The target was a DUF971 domain-containing protein from an Ignavibacteria bacterium, possibly a single domain of a longer chain.

Target sequence: MAPIQIKIKEKKYLYIKWQDSTESSVRLTSLRRICPCAMCSEERLKQGKDYIPIYNDDQVAVLNVKMVGYYGINVHWKDGHKLGIYEYDLLRRIAEQQR

The starting binder had two helices and a tail: GLERRLFYRTFDIMYKFFKEIKKILLQELELELKKHGKHRKKHKHKKKKITEILIKLQELLLKFQELHQKHGPDLVEID

The site ran from the target's helical stretch at A38 to K46, past L83, I85 and E87, to the M67 to Y71 segment. The binder's helices lay across these surfaces, and its tail paired with the target strand around I6. All structures and binding effects described here were computed, and none was measured. Each mutant was compared with the template, the best design up to that point, and swap positions always refer to the binder.

The first mutant changed Y to D at position 15, L to F at 54 and E to A at 66. Y15 had lain against target Y71 and I85 and hydrogen-bonded to E87, while L54 met target A38 and E66 grazed target K66. Predicted binding was far weaker, and no reliable pose emerged. Replacing an aromatic ring with an acid near target E87 was a plausible cause, though the other swaps could have contributed.

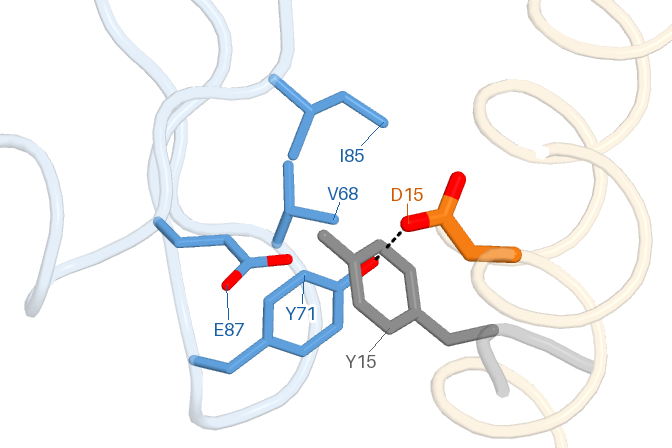
Y to D at 15 near target Y71, I85 and E87, with the old side chain gray, the new one orange and the target blue. Throughout, dashed lines are the polar contacts of just the one model drawn; the description keeps to bonds found in a majority of the models.

In the tail, I became Y at position 78 and D became W at 79. I78 had touched target I8 and N64, and D79 only brushed I8. The mutant ranked about level with the template. Y78 met target V65, and W79 leaned on K7 and made a backbone bond to I8, but binder L75 lost its bond to target I6. The tail seemed to have traded one grip for another.

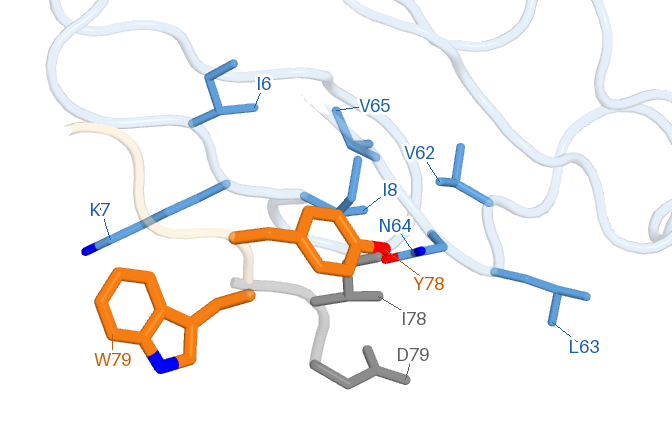
I to Y at 78 and D to W at 79 near target K7, I8 and V65, with the old binder overlaid on the new pose.

Next came K to F at position 16, which skimmed target Y71, and L to M at 62, which nestled against target N74, L83 and I85. The pair was predicted to weaken binding. F16 found no lasting partner, and M62 no longer reached L83. Flexible methionine may have filled this patch less well than branched leucine.

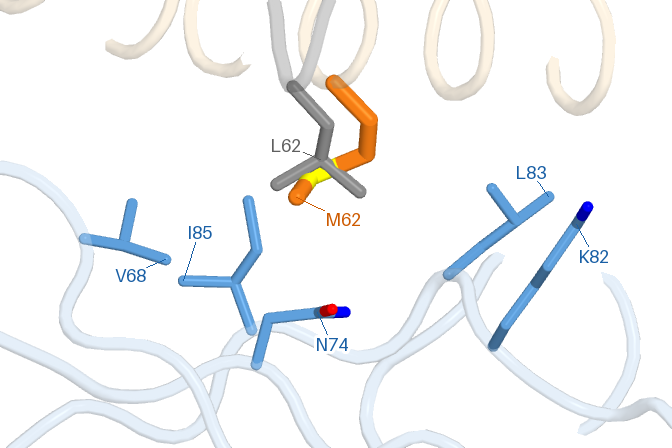
L to M at 62 near target N74, L83 and I85.

Another mutant took E to D at position 66, at the edge of target K66, and L to F at 75, which rested on target P3, I4 and M67. Predicted binding was essentially unchanged. D66 formed a salt bridge with K66 and F75 spread onto Q5 and I6, while binder Q58 lost target C37. Both positions appeared to tolerate a change that kept their chemical character.

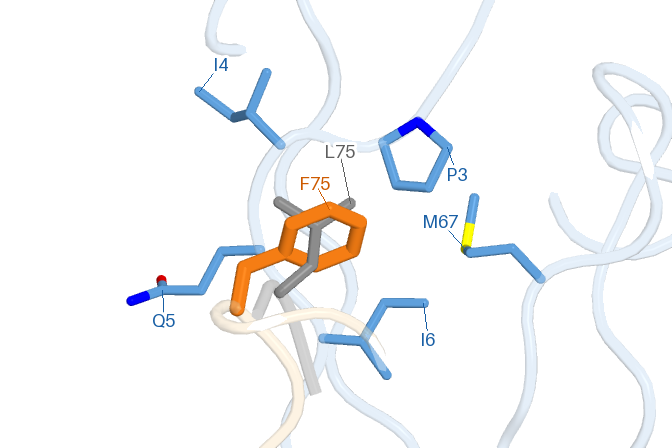
L to F at 75 near target P3, I4 and M67.

Three swaps then fell in the first helix: F to Y at position 11, D to N at 12 and L to F at 33. F11 had covered target V68 and G69, D12 hydrogen-bonded to Y71, and L33 touched L45 and K46. The calculation showed no clear preference. The new rings at 11 and 33 added target Y71 and E42 respectively, but N12 lost the hydrogen bond, so gains and losses may have cancelled.

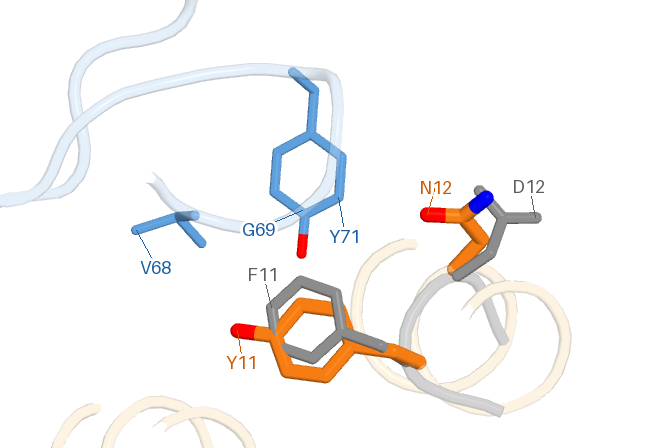
F to Y at 11 and D to N at 12 near target V68, G69 and Y71.

A broader mutant combined F to M at position 11, E to V at 59, L to Y at 62 and V to W at 76. The old residues had contacted, in order, target V68 and G69; L83; N74, L83 and I85; and I6 and V65. It ranked lower. W76 reached target I8, V62 and N64, but M11 and V59 made only glancing contact, and Y62 exchanged I85 for K82. Binder D12 and Q65 also lost hydrogen bonds. A looser central interface probably outweighed the tail's added reach.

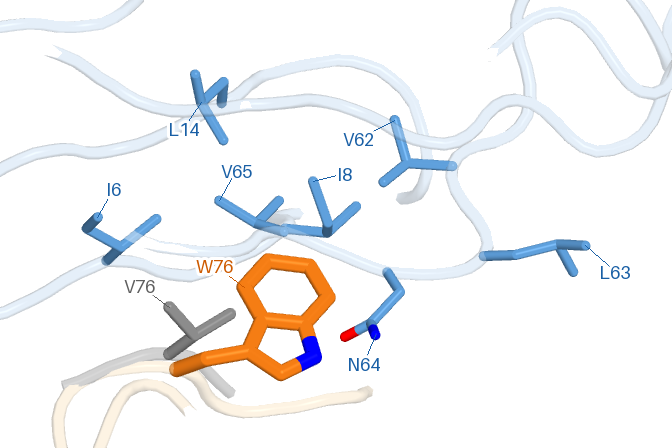
V to W at 76 near target I8, V62, N64 and V65.

The tail's acids were swapped together, E to T at position 77 and D to A at 79. E77 had made backbone bonds to target I6 and I8 and a salt bridge with K7, whereas D79 hardly met I8. The predicted effect on binding was negligible. T77 retained only the bond to I6, suggesting that the salt bridge was dispensable, as exposed ones often are.

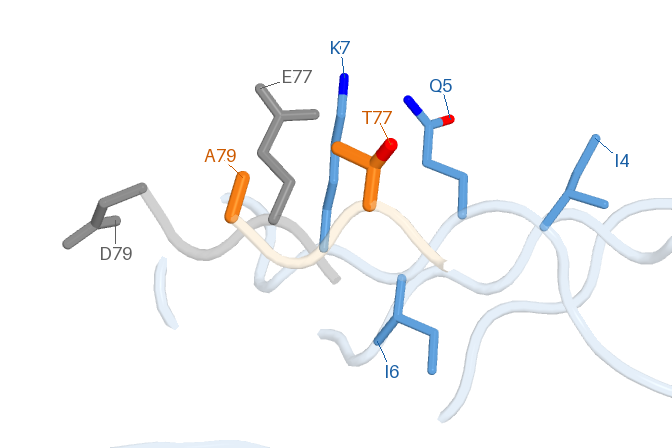
E to T at 77 and D to A at 79 near target I6 and K7, with the old binder overlaid on the new pose.

F to I at position 11 was paired with Q to L at 65. Both old residues touched target V68, and Q65 also hydrogen-bonded to the backbone of M67 and G69. This mutant was predicted to bind more tightly and became the template. L65 stayed against V68 without those bonds, and I11 merely brushed Y71. Leucine may have been easier to bury there than a polar amide, although the contacts alone did not explain the gain or separate the swaps.

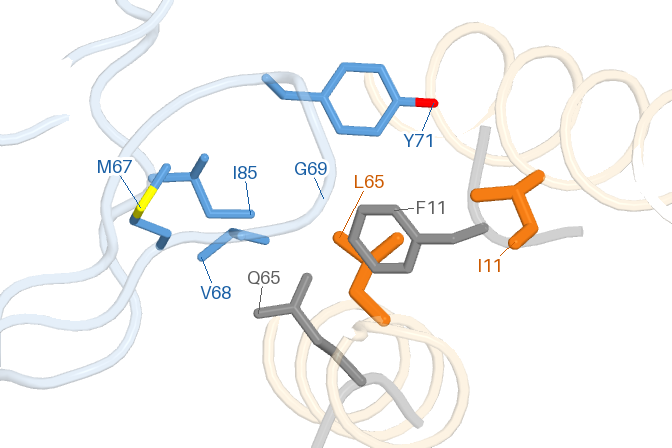
Q to L at 65 and F to I at 11 near target V68, G69 and Y71.

The second helix then received L to F at position 54, L to N at 61, L to A at 62 and E to F at 66. In this template L54 met target A38, L61 and L62 both lay against I85, and E66 formed a salt bridge with K66. The calculation strongly disfavored the mutant. F54 added target E42 and N61 bonded to the L83 backbone, but A62 scarcely reached the target and F66 had no stable contact. Uncovering the hydrophobic patch and losing the salt bridge were both likely costs.

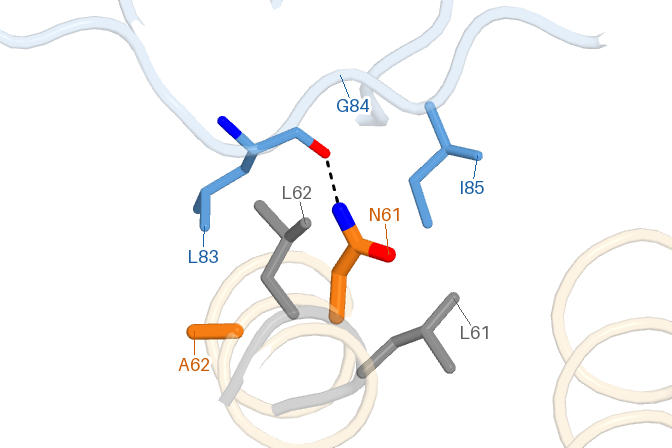
L to A at 62 and L to N at 61 near target L83 and I85, with the old binder overlaid on the new pose.

The following mutant changed K to H at position 19, L to R at 29 and Q to N at 69. K19 had paired with target E87, L29 sat against E42 and L45, and Q69 skimmed M67 to G69. Predicted binding was much weaker, with no trustworthy placement of the binder. Histidine, shorter and mostly neutral, was probably a poor substitute in the salt bridge, and arginine brought charge to a hydrophobic contact.

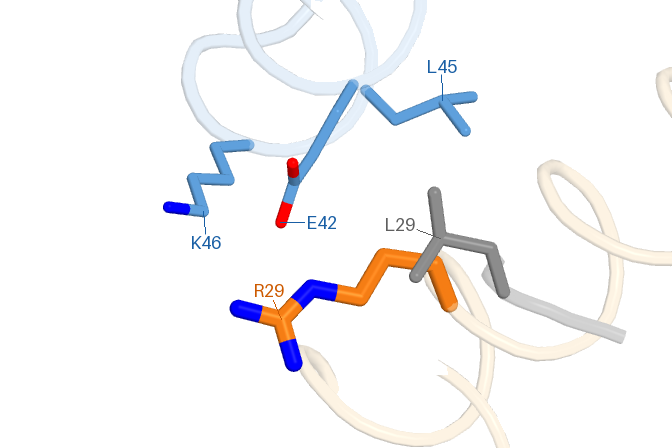
L to R at 29 near target E42, L45 and K46, with the mutant overlaid on the earlier pose.

L to M at position 62 returned, now with E to D at 77. L62 had been touching target V68, N74, L83 and I85, and E77 paired with K7. The mutant ranked far lower. M62 kept only N74 and I85, while D77 held its backbone bonds but lost K7. Since losing that salt bridge had been tolerated earlier, methionine was the likelier culprit.

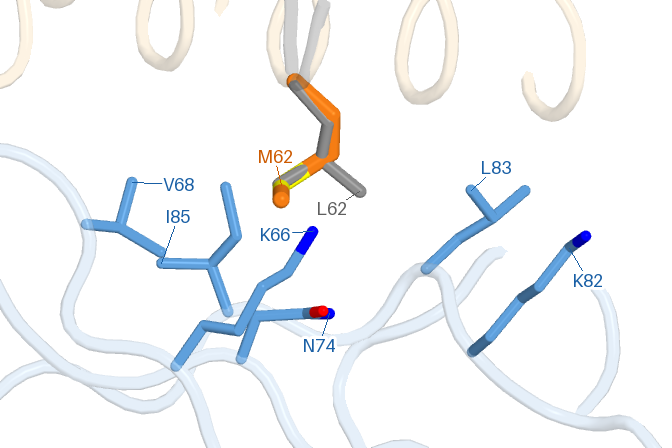
L to M at 62 near target V68, N74, L83 and I85.

Next were L to F at positions 26 and 61, Q to L at 69 and D to E at 79. The leucines had met target S41 and I85 respectively, Q69 skimmed M67 to G69, and D79 made a backbone bond to I8. Predicted binding stayed about the same. F26 and E79 preserved their contacts, L69 settled against target G69 and Y71, and F61 lost I85. The contact from position 61 therefore looked expendable, or was offset.

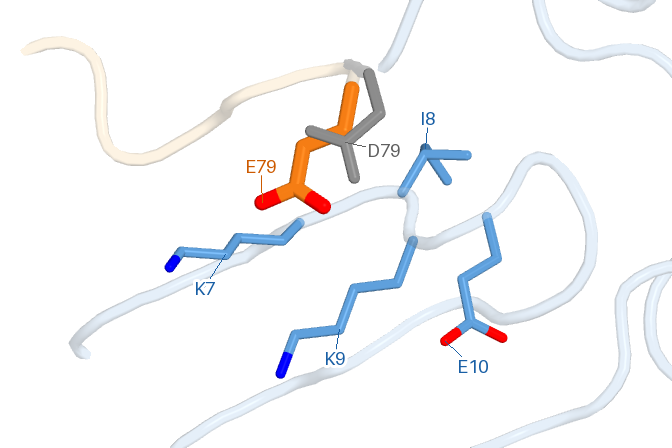
D to E at 79 near target K7 and I8.

A further mutant carried L to I at position 33, Q to D at 58 and H to Q at 68. L33 had touched target L45 and K46, Q58 met C37 and L83 and bonded to the A38 backbone, and H68 had no regular partner. The set was predicted to strengthen binding and was carried forward as the template. I33 and D58 kept the old contacts, Q68 reached target Y70, and binder L65 gained I85 and a backbone bond to G69, although binder L62 lost L83. Closer seating along the target's G69 loop may have helped, but no swap was tested alone.

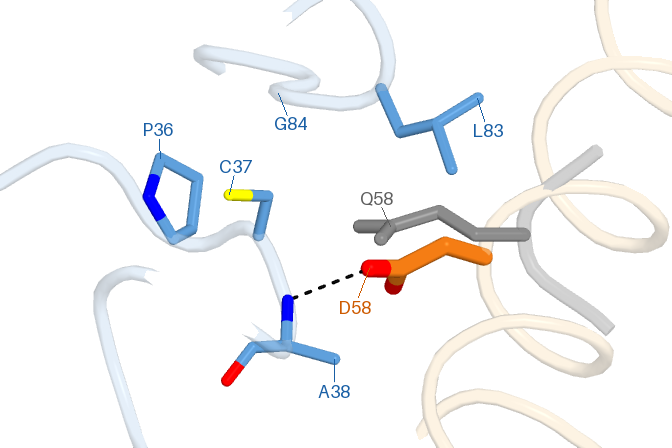
Q to D at 58 near target C37, A38 and L83.

Then came Y to H at position 8, K to F at 22, T to L at 51 and G to L at 72. Y8 had grazed target Y70, K22 bonded to the P36 backbone, T51 bonded to E42, and G72 made no persistent contact. The calculation favored this mutant, making it the template. F22 and L51 both closed onto target A38, while H8 and L72 lay against Y70. Hydrophobic cover at these two spots plausibly repaid the lost hydrogen bonds, with the credit belonging to the set.

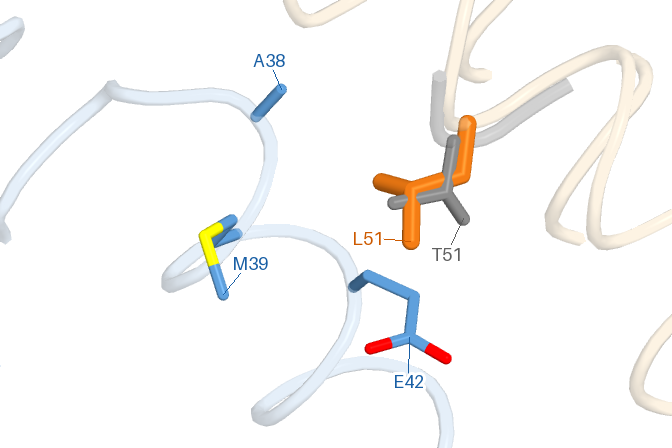
T to L at 51 near target A38, M39 and E42.

On that background, K became H at position 16, L became I at 61, E became I at 66 and D became H at 74. K16 had rested on target Y71, L61 brushed I85, E66 paired with K66, and D74 bonded to the M67 backbone. This mutant was predicted to bind far more weakly. I61 still brushed I85, but I66 lost the salt bridge and H74 lost its contact. H16 bonded to target E87, while binder Y15 lost both that bond and Y71, and binder D12 came close to the like-charged E87. The first helix seemed to have slipped from its anchors.

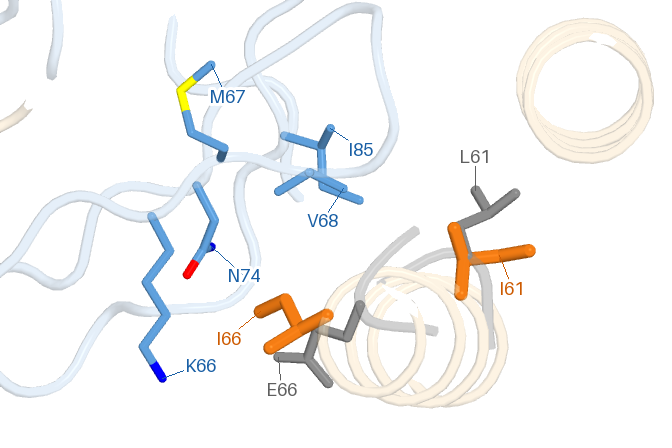
E to I at 66 and L to I at 61 near target K66, M67 and I85.

L to I at positions 6 and 62 accompanied L to F at 75. L6 had no consistent target contact, L62 met target N74 and I85, and L75 met I4 and M67. The mutant ranked much as the template did. Binder I6 stayed clear of the target, I62 touched L83 and I85, and F75 regained a backbone bond to target I6, while binder K19 lost its salt bridge. Isoleucine, branched like leucine, apparently suited position 62.

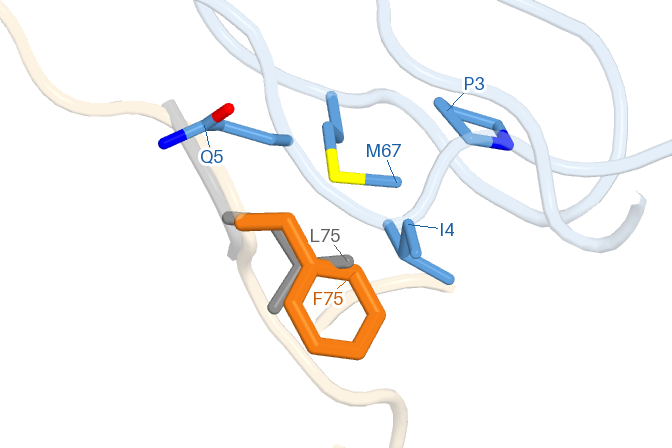
L to F at 75 near target I4 and M67.

L to F at position 75 was also combined with G to K at 37. L75 again started against target I4 and M67, and G37 lay in a loop without a lasting partner. The calculation found little difference. K37 only brushed target K46, F75 restored the backbone bond to I6, and binder E77 exchanged K7 for Q5. Once more the tail seemed to have several comparable arrangements.

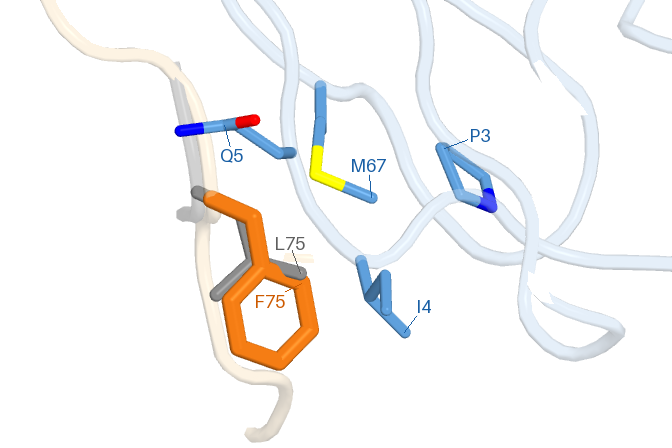
L to F at 75 near target P3, I4 and M67.

The best design overall was the template that introduced H8, F22, L51 and L72, while inheriting I11, I33, D58, L65 and Q68. It ranked far higher than the start, and its interface was predicted with confidence.

Final sequence: GLERRLFHRTIDIMYKFFKEIFKILLQELELEIKKHGKHRKKHKHKKKKILEILIKLDELLLKFLELQQKHLPDLVEID

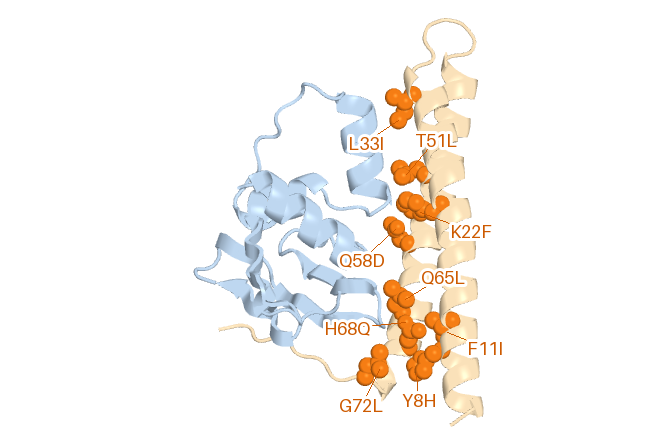
The final complex, with the target pale blue, the binder pale orange and side chains that differ from the start as orange spheres.

Taken together, the predictions favored a binder with hydrophobic cover in the middle and matched polar groups at the edges, although every swap was tested in company. Binder F22 and L51 covered target A38, and L26, L29 and I33 lined target L45. Binder L62 and L65 supplied branched aliphatic side chains for the surface around target V68, N74 and I85, while H8, Q68 and L72 surrounded target Y70. The favored polar arrangement kept binder D12 and the aromatic Y15 at target Y71, Y15 and K19 at target E87, D58 at the A38 backbone, and an acid at position 66 facing target K66. The tail needed to lie along the target strand, but larger side chains there brought no predicted gain. The choices to avoid, because they appeared only in disfavored mutants, were M, Y or A at position 62, nonpolar residues at 66, an acid at 15, histidine at 19 and arginine at 29.